# A nanobody against a DUF4351 domain-containing protein

The starting design is a nanobody (VHH) that lies across the helices of a DUF4351 domain-containing protein from Desulfurispirillum indicum, using all three CDR loops and part of its framework. Every structure and binding effect described here is computed, and none has been measured.

Target sequence: MSAVIEKWEARGILKGRQEGIQEGMLKGQAQILYTQIERRFGSVPPAVHERIAQATEEELSRYAVNIFDAKTAFEVVDL

Starting nanobody: QVQLQESGGGLVQPGGSLRLSCAASGSILSINVMGWYRQTPGNQRELVATISSSGSPKYADSLKGRFTISRENAENTVYLQMNSLKPEDTAIYYCKYVAIGSDYRLDFYWGQGTQVTVSS

The two are predicted to dock like this:
């Protein structure tokens, strides 16, 4: 009972920590991007808000690069 | 602050269909994202589909064409229509709600999950 259950619990704890770290990274990346867009373009349009909230980690990384060349907030998120 | 009520899971034969629904209640923000993730034992949750409050859907590449996400904003409810189901679709399906605050914070809310079992 104890050894097998401890192994399964440890695997569950590790997966929970990995998921929590990934969620925290997504939230942090998104918050930084929103702030950068607002500072550069004056506002974050609703469509841009939604695109960022739906974005994967890969997409957020691309948007973080796009902002250096984007002429509008929409261009940051490929709109 | 946001509560999610999932329904529609169950046992179905391969090739069959199911429709999942998830109703959000509580402090609902006008800009939000709702969707579905699924999880098998020993694996991380994986994206199935999401849909924004303006109705823009997003799908996992492998599921495009078989699954359709939709929402009813008047009731803050999201639906997942699953067609042509296969045994590999067997999983716990979780509703997710993403709140987008005025301070640009995202808050994630998860449902308790509903089991979908596809077995011959």
């Amino acid at each position: 009972m104890s050894a097998v259950i401890e192994k399964w619990e440890a695997r569950g704890i590790l997966k929970g920590r990995q998921e929590g770290i990934q969620e925290g990274m997504l939230k942090g990346q998104a918050q930084i991007l929103y702030t950068q867009i607002e500072r550069r373009f004056g506002s974050v349009p609703p469509a841009v808000h939604e695109r960022i909230a739906q974005a994967t980690e890969e997409e957020l990384s691309r948007y973080a690069v796009n902002i250096f060349d984007a002429k509008t907030a929409f261009e940051v998120v490929d709109l | 602050q946001v509560q999610l009520q999932e329904s529609g899971g169950g046992l179905v034969q391969p090739g069959g269909s199911l429709r999942l629904s998830c109703a959000a209640s509580g402090s609902i923000l006008s800009i939000n994202v709702m969707g579905w993730y699924r999880q098998t034992p020993g694996n991380q949750r994986e994206l199935v589909a999401t849909i924004s409050s303006s109705g823009s859907p997003k799908y996992a590449d492998s599921l495009k064409g078989r699954f359709t996400i939709s929402r009813e904003n008047a009731e803050n409810t999201v639906y997942l229509q699953m067609n042509s189901l296969k045994p590999e679709d067997t999983a716990i399906y979780y509703c997710k709600y993403v709140a987008i605050g005025s301070d640009y914070r995202l808050d994630f809310y998860w449902g308790q999950g509903t089991q979908v079992t596809v077995s011959s």

Residues are numbered sequentially along each chain, without an antibody numbering scheme. CDR1 rests on target Pro46, Ala53 and Gln54, while CDR2 makes polar contacts with target Glu50, Gln54 and Glu59. CDR3 stretches from target His49 across Tyr34 to Glu23, and the framework meets target Lys15, Glu19 and Glu23.

Each trial mutates the template, meaning the best design so far, and is compared with it. Mutated residues always belong to the binder.

## The CDR loops along the helices

Problem 1. Ser56 to Ile, Tyr104 to Arg and Phe108 to Arg come together. Ser56 makes a backbone hydrogen bond to target Gln54, and Phe108 packs against target Glu23 and Lys27. Tyr104 lies against target Tyr34, Glu38, Val44 and His49, hydrogen bonding to Glu38. Is the predicted binding stronger, weaker or unchanged?

Solution. Predicted binding is far weaker, and no reliable placement emerges. Replacing two packed rings with flexible, charged chains may be costly, but no single mutation can be blamed.

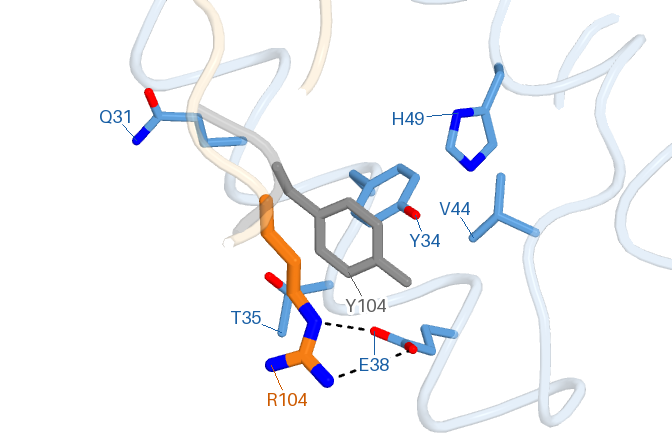
Tyr104 to Arg near target Tyr34, Glu38 and His49, with the old side chain gray, the new one orange and target residues blue. In every panel, a dashed line is a polar contact in that particular model; the discussion ignores those that don't recur across predictions.

Problem 2. The mutations are Val33 to Leu, Ser54 to His and Leu106 to Met. Val33 touches target Ala53 and Gln54, Ser54 hydrogen bonds to target Glu50, and Leu106 sits against target Ala30, Tyr34 and Ala53. Does predicted binding go down?

Solution. Yes, steeply, and the binder's position becomes uncertain. All three replacements are longer or bulkier, so crowding is plausible.

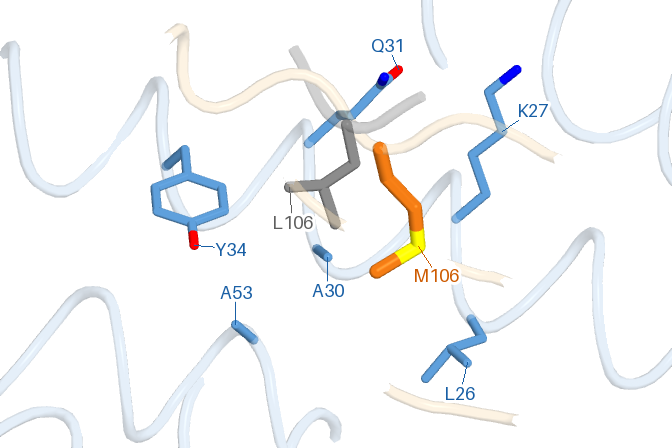
Leu106 to Met near target Ala30, Tyr34 and Ala53.

Problem 3. This trial combines Ser54 to Tyr, Arg105 to Pro and Phe108 to Tyr. Ser54 bonds to target Glu50, Arg105 grazes target Gln31, and Phe108 rests on target Glu23 and Lys27. Is the binder predicted to be less sticky?

Solution. Yes, the prediction is less sticky. Tyr54 packs against target Pro46, Ala47 and Glu50, keeping the backbone bond but losing the side-chain one. Pro105 and Tyr108 retain the old contacts, and binder Ile31 and Ser53 gain contacts with Glu50. The lost serine bond or proline's constraint on the loop may outweigh these additions.

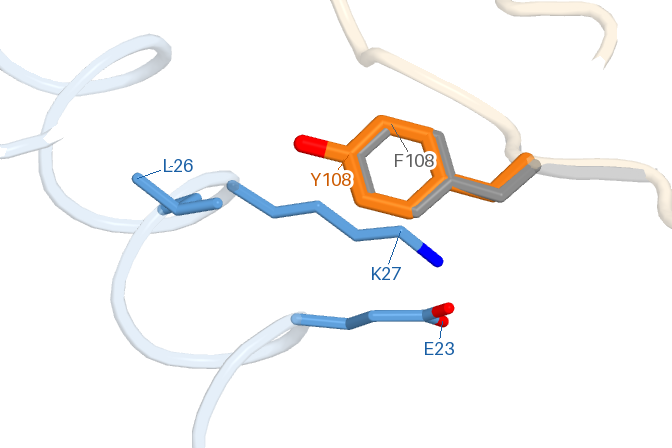
Phe108 to Tyr beside target Glu23, Leu26 and Lys27.

Problem 4. Take Ser52 to Leu, Ile100 to Leu and Tyr104 to Asn. Ser52 hydrogen bonds to target Glu50, Ile100 packs against target His49 and Ala53, and Tyr104 spans target Tyr34, Glu38, Val44 and His49. Is the binder expected to bind better?

Solution. No, it is expected to bind far worse, with no dependable binding arrangement. Leucine cannot supply serine's hydroxyl bond to Glu50, which is one possible cause among three changes.

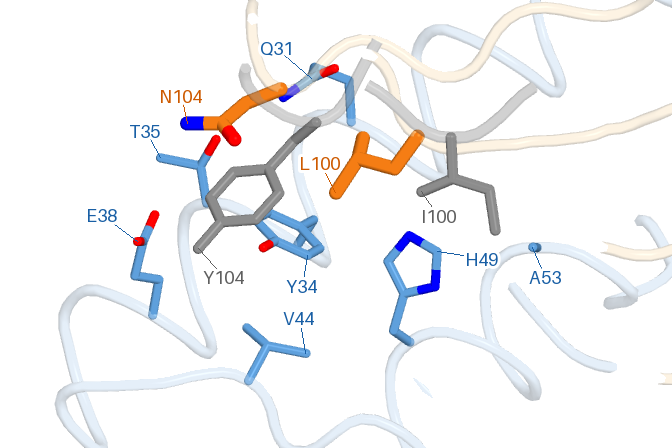
Tyr104 to Asn and Ile100 to Leu near target Tyr34, Glu38, His49 and Ala53.

Problem 5. Ile31 to Met joins Thr50 to Leu and Leu106 to Asp. Ile31 touches target Pro46, Thr50 hydrogen bonds to target Gln54, and Leu106 covers target Ala30, Tyr34 and Ala53. Does the modelled fit improve?

Solution. No, modelled binding worsens greatly and the complex is poorly defined. A charge on a nonpolar patch and the removal of threonine's hydroxyl could both contribute.

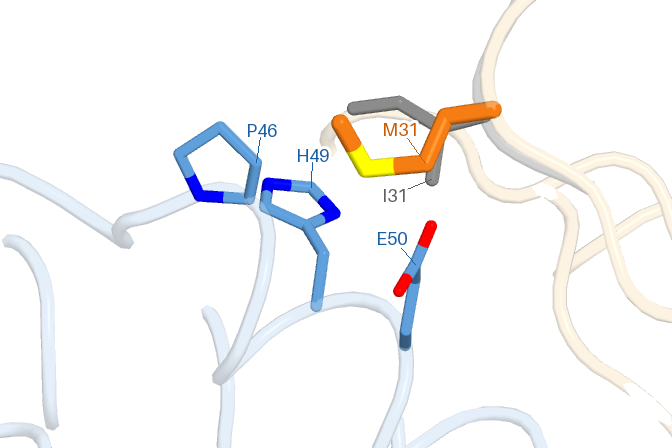
Ile31 to Met near target Pro46, His49 and Glu50, with the variant laid onto the earlier design's pose.

## The Glu50 patch and its surroundings

Problem 6. The only mutation is Ile31 to Leu, where the isoleucine packs against target Pro46. Would you expect better or worse binding than the template's?

Solution. Predicted binding is better, and this becomes the template. Leu31 keeps Pro46 and also reaches target His49 and Glu50. Binder Ile100 gains packing against Glu50, while binder Gly42 loses a backbone bond to target Lys15. Leucine branches farther from the backbone than isoleucine, which probably suits this stretch of helix.

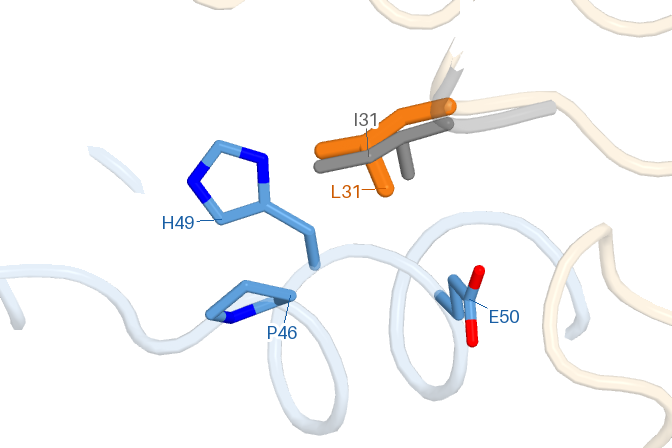
Ile31 to Leu beside target Pro46, His49 and Glu50.

Problem 7. Ser52 to Thr, Ser56 to Asn and Val98 to Ile are made together. Ser52 bonds to and packs against target Glu50, the Ser56 backbone bonds to target Gln54, and Val98 brushes target Ala53. Which prediction applies: stronger, weaker or no change?

Solution. The prediction is a stronger binder, and all three mutations enter the template. Thr52 keeps the Glu50 contacts and adds packing against Gln54, while Asn56 and Ile98 behave like their predecessors. Binder Ser53 gains a backbone bond to Glu50. Threonine's extra methyl group may help, although the credit cannot be divided.

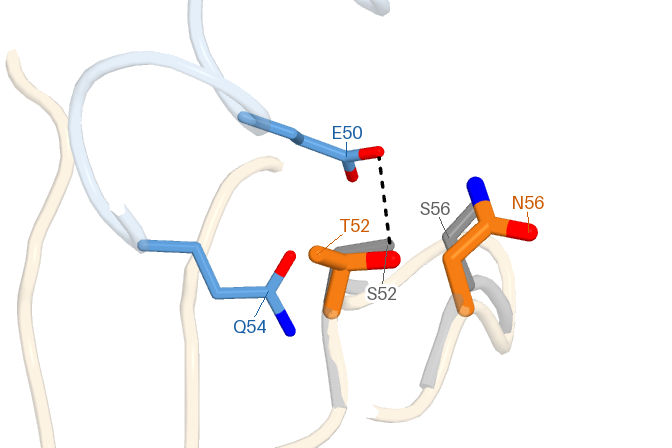
Ser52 to Thr and Ser56 to Asn beside target Glu50 and Gln54.

Problem 8. Consider Ser54 to Phe, Leu106 to Ile and Phe108 to Leu. Ser54 bonds twice to target Glu50, Leu106 contacts target Ala30, Tyr34 and Ala53, and Phe108 contacts target Glu23 and Lys27. Does computed binding fall?

Solution. Yes, it falls sharply. Phe54 packs against target Pro46, Ala47 and Glu50 but makes neither hydrogen bond. Ile106 loses Ala30 while adding a backbone bond to Lys27, and Leu108 keeps only Glu23. Binder Thr52 and Val33 also lose contacts, and new bonds from binder Asn32 and Gln39 apparently cannot compensate.

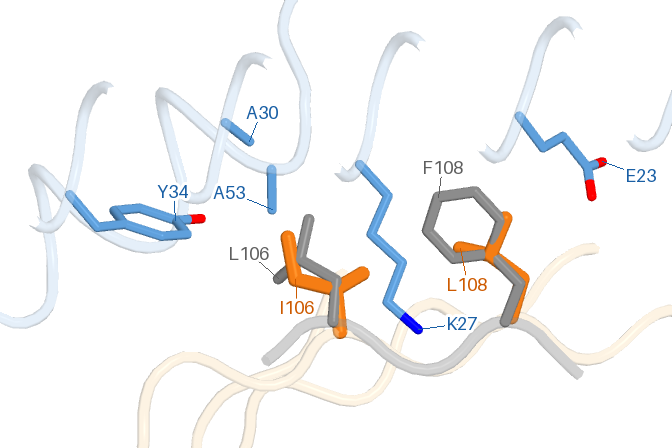
Leu106 to Ile and Phe108 to Leu near target Glu23, Lys27, Ala30, Tyr34 and Ala53.

Problem 9. The mutations are Leu29 to Pro, Asp103 to Thr and Tyr104 to Asn. Leu29 has no steady target contact, Asp103 skims target Gln31, and Tyr104 covers target Tyr34, Glu38, Val44 and His49. Does predicted stickiness decrease?

Solution. No, it stays about level, and the template is kept. Pro29 and Thr103 make no steady contact. Asn104 loses Val44 but packs against Tyr34 and hydrogen bonds to Glu38 and His49, while binder Thr52 and Ser53 each lose a bond to target Glu50. A small amide can apparently stand in for the ring, so Asn104 alone is unlikely to explain trial 4.

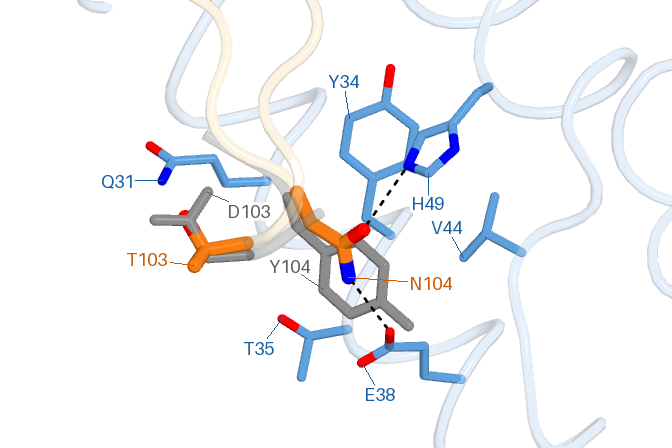
Tyr104 to Asn and Asp103 to Thr near target Gln31, Tyr34, Glu38 and His49.

Problem 10. Thr52 to Ile accompanies Lys96 to Leu and Phe108 to Tyr. Thr52 bonds to target Glu50 and touches target Gln54, Lys96 just reaches target Glu23, and Phe108 lies on target Glu23 and Lys27. Is better binding predicted?

Solution. No, the prediction is far worse, and the binder sits differently. Ile52 now meets target Glu58 and Ser61, Tyr108 meets target Phe68, and Leu96 has no steady partner. Tyr108 keeps its place in trial 3, so suspicion falls more on the other two mutations.

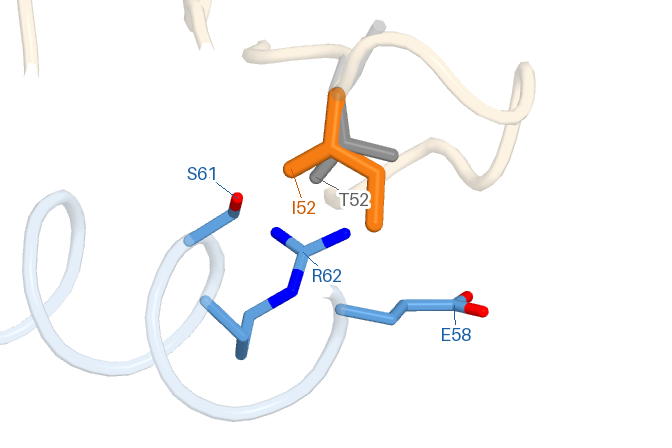
Thr52 to Ile near target Glu58, Ser61 and Arg62, with the old binder laid onto the new pose.

Problem 11. CDR2 receives Thr50 to Met, Thr52 to Lys and Ser54 to Asp. Thr50 hydrogen bonds to target Gln54, and the other two to target Glu50. Is the interface predicted to fit better?

Solution. No, predicted binding is much poorer, and no convincing complex forms. Three short hydroxyl side chains disappear at once, and Asp54 probably repels Glu50.

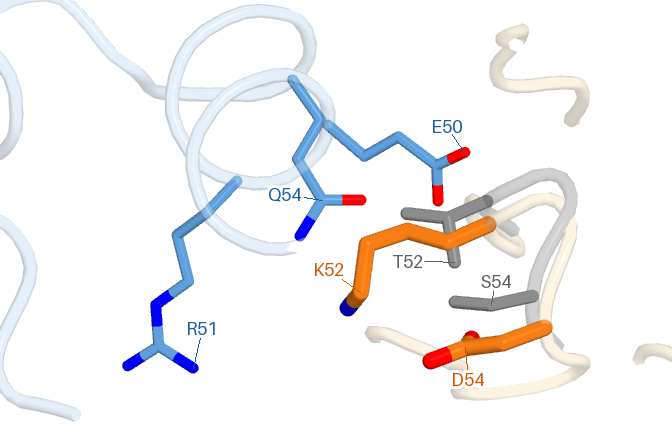
Thr52 to Lys and Ser54 to Asp near target Glu50, Arg51 and Gln54.

## CDR3 and the neighbouring loops

Problem 12. Leu106 to Val stands alone. The leucine packs against target Ala30, Tyr34 and Ala53. If you were choosing a design to order, would this one be predicted to bind better or worse than the template?

Solution. Predicted binding is worse. Val106 keeps Tyr34 and adds a backbone bond to target Gln31, but loses both alanines, and binder Ile100 loses target Glu50. Leucine's particular length and branching seem to let it bridge the two helices.

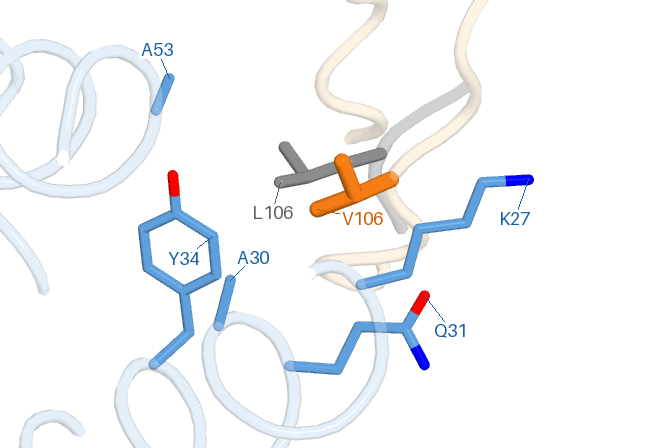
Leu106 to Val near target Ala30, Gln31, Tyr34 and Ala53.

Problem 13. Leu29 to Pro is tried by itself, at a CDR1 position with no steady target contact. Is the computed binding stronger, weaker or unchanged?

Solution. Computed binding is essentially unchanged, so the template stays. Pro29 also remains clear of the target, and the loop seems to tolerate it.

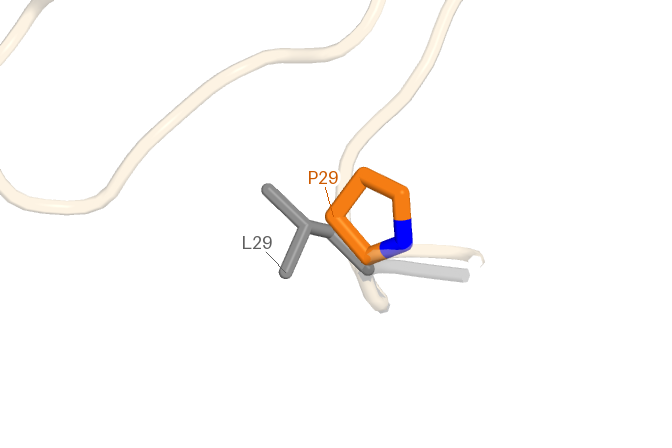
Leu29 to Pro, with no target residue close enough to be drawn.

Problem 14. Leu31 to Gly comes with Tyr104 to Phe and Arg105 to Leu. Leu31 covers target Pro46, His49 and Glu50. Tyr104 touches target Tyr34, Val44 and His49 and bonds to Glu38, while Arg105 grazes target Gln31. Does expected binding go down?

Solution. Yes, it goes down. Gly31 makes no steady contact, Phe104 keeps only Tyr34 and His49, and Leu105 still grazes Gln31. Binder Ser53 loses its backbone bond to Glu50. Both the missing leucine and the missing bond to Glu38 are plausible causes.

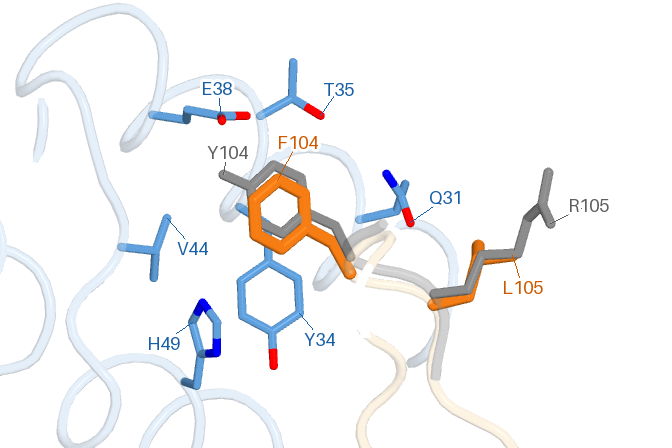
Tyr104 to Phe and Arg105 to Leu near target Gln31, Tyr34, Glu38 and His49.

Problem 15. Asp103 to Asn removes a charge from a residue that lightly touches target Gln31. Is the binder modelled as less sticky?

Solution. No, it is modelled as about equally sticky, and the template stands. Asn103 makes the same faint contact, suggesting that this charge matters little.

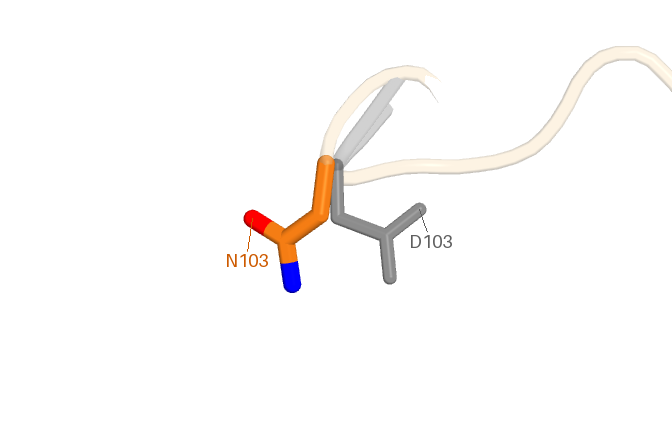
Asp103 to Asn, with no target residue near enough to appear.

Problem 16. This trial combines Gly101 to His, Asp103 to Thr and Tyr104 to Asn. Gly101 has no steady partner, Asp103 skims target Gln31, and Tyr104 contacts target Tyr34, Glu38, Val44 and His49. Is the binder predicted to bind better?

Solution. Yes, better, and all three mutations join the template. His101 brushes His49, Thr103 has no steady contact, and Asn104 packs against Tyr34 while bonding to Glu38 and His49. Binder Thr52 loses its bond to target Glu50. Trial 9 shares two of these mutations, and its Pro29 is neutral alone, which points to His101, at least in this combination. Its faint contact explains little, but replacing glycine may steady the loop.

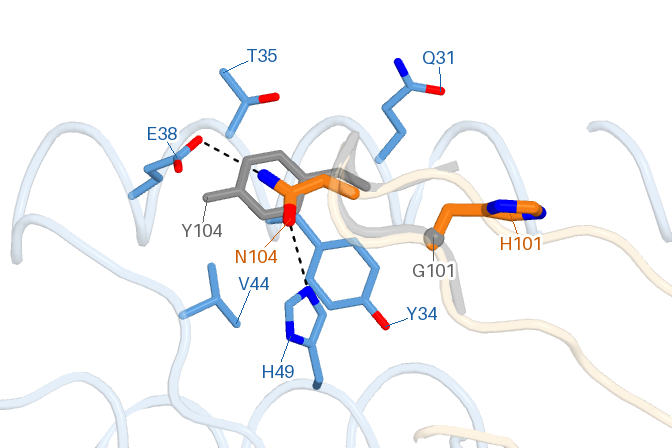
Tyr104 to Asn and Gly101 to His near target Tyr34, Glu38 and His49.

Problem 17. The mutations are Leu31 to Gly, Ile51 to Val and Leu106 to Phe. Leu31 rests on target Pro46, His49 and Glu50, Ile51 grazes target Gln54, and Leu106 sits on target Ala30, Tyr34 and Ala53. Does the computed fit improve?

Solution. No, computed binding worsens greatly. Gly31 loses its contacts, and Val51 changes little. Phe106 keeps both alanines but trades Tyr34 for target His49 and Ile52. Binder Thr52 regains a bond to Glu50 as binder Ser53 loses one. Lost packing at 31 and a differently seated side chain at 106 may both contribute.

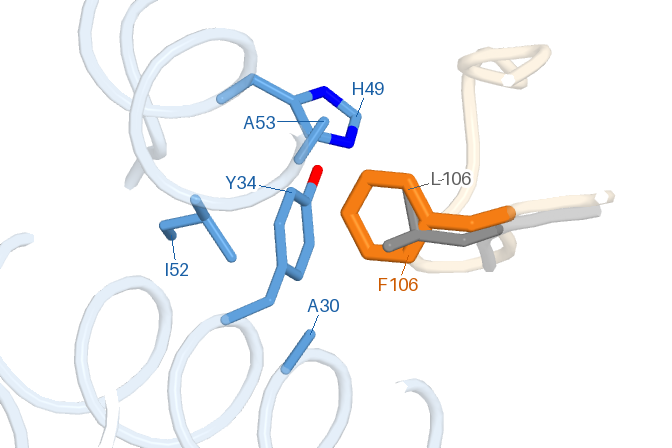
Leu106 to Phe among target Ala30, Tyr34, His49, Ile52 and Ala53.

Problem 18. Asp107 to Ser alters a CDR3 residue that only just reaches target Lys27. Would you expect better or worse binding than the template's?

Solution. Predicted binding is far worse, with no trustworthy placement. So faint a contact does not explain this. The aspartate may attract Lys27 or support the shape of CDR3.

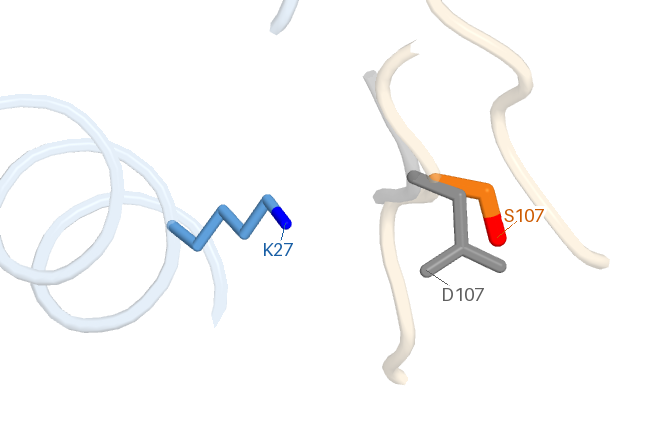
Asp107 to Ser near target Lys27, with the variant laid onto the earlier design's pose.

## The whole interface

The best design comes from trial 16. It carries Ile31 to Leu, Ser52 to Thr, Ser56 to Asn, Val98 to Ile, Gly101 to His, Asp103 to Thr and Tyr104 to Asn. It is predicted to bind far better than the start, with moderate confidence in the modelled interface.

Final nanobody: QVQLQESGGGLVQPGGSLRLSCAASGSILSLNVMGWYRQTPGNQRELVATITSSGNPKYADSLKGRFTISRENAENTVYLQMNSLKPEDTAIYYCKYIAIHSTNRLDFYWGQGTQVTVSS

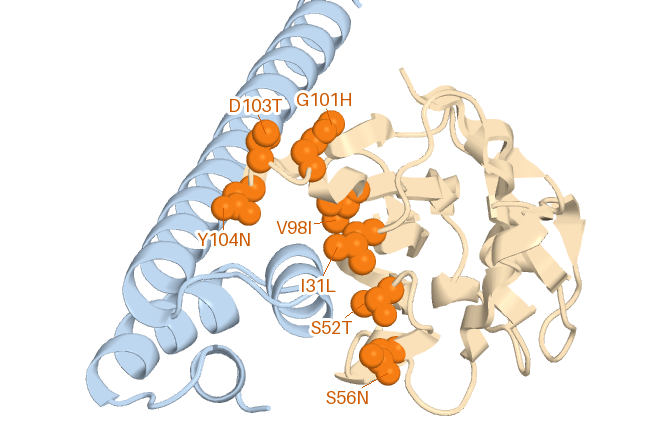
The final complex, with the target pale blue, the binder pale orange and side chains that differ from the start as orange spheres.

The predictions favor medium-sized nonpolar side chains along the target's helices. Binder Leu31 covers target Pro46, His49 and Glu50, and binder Leu106 bridges target Ala30, Tyr34 and Ala53. Binder Val33, Ile98 and Ile100 also gather around Ala53, while binder Phe108 lies on target Glu23 and Lys27.

Around target Glu50 and Gln54, they favor small polar residues: binder Thr50, Thr52, Ser53, Ser54 and Asn56. Binder position 104 appears to suit a side chain that can hydrogen bond to target Glu38, with Asn104 favored alongside His101 and Thr103. Binder Lys58 pairs with target Glu59, and the framework contacts target Lys15, Glu19 and Glu23, though these contacts are not probed directly.

The predictions argue against shortening Leu106 or swapping Asp107 for serine, each of which is harmful alone. Glycine at 31, other replacements at 106, and bulky or charged residues at 50, 52 and 54 also look best avoided, although that evidence comes only from combined mutations.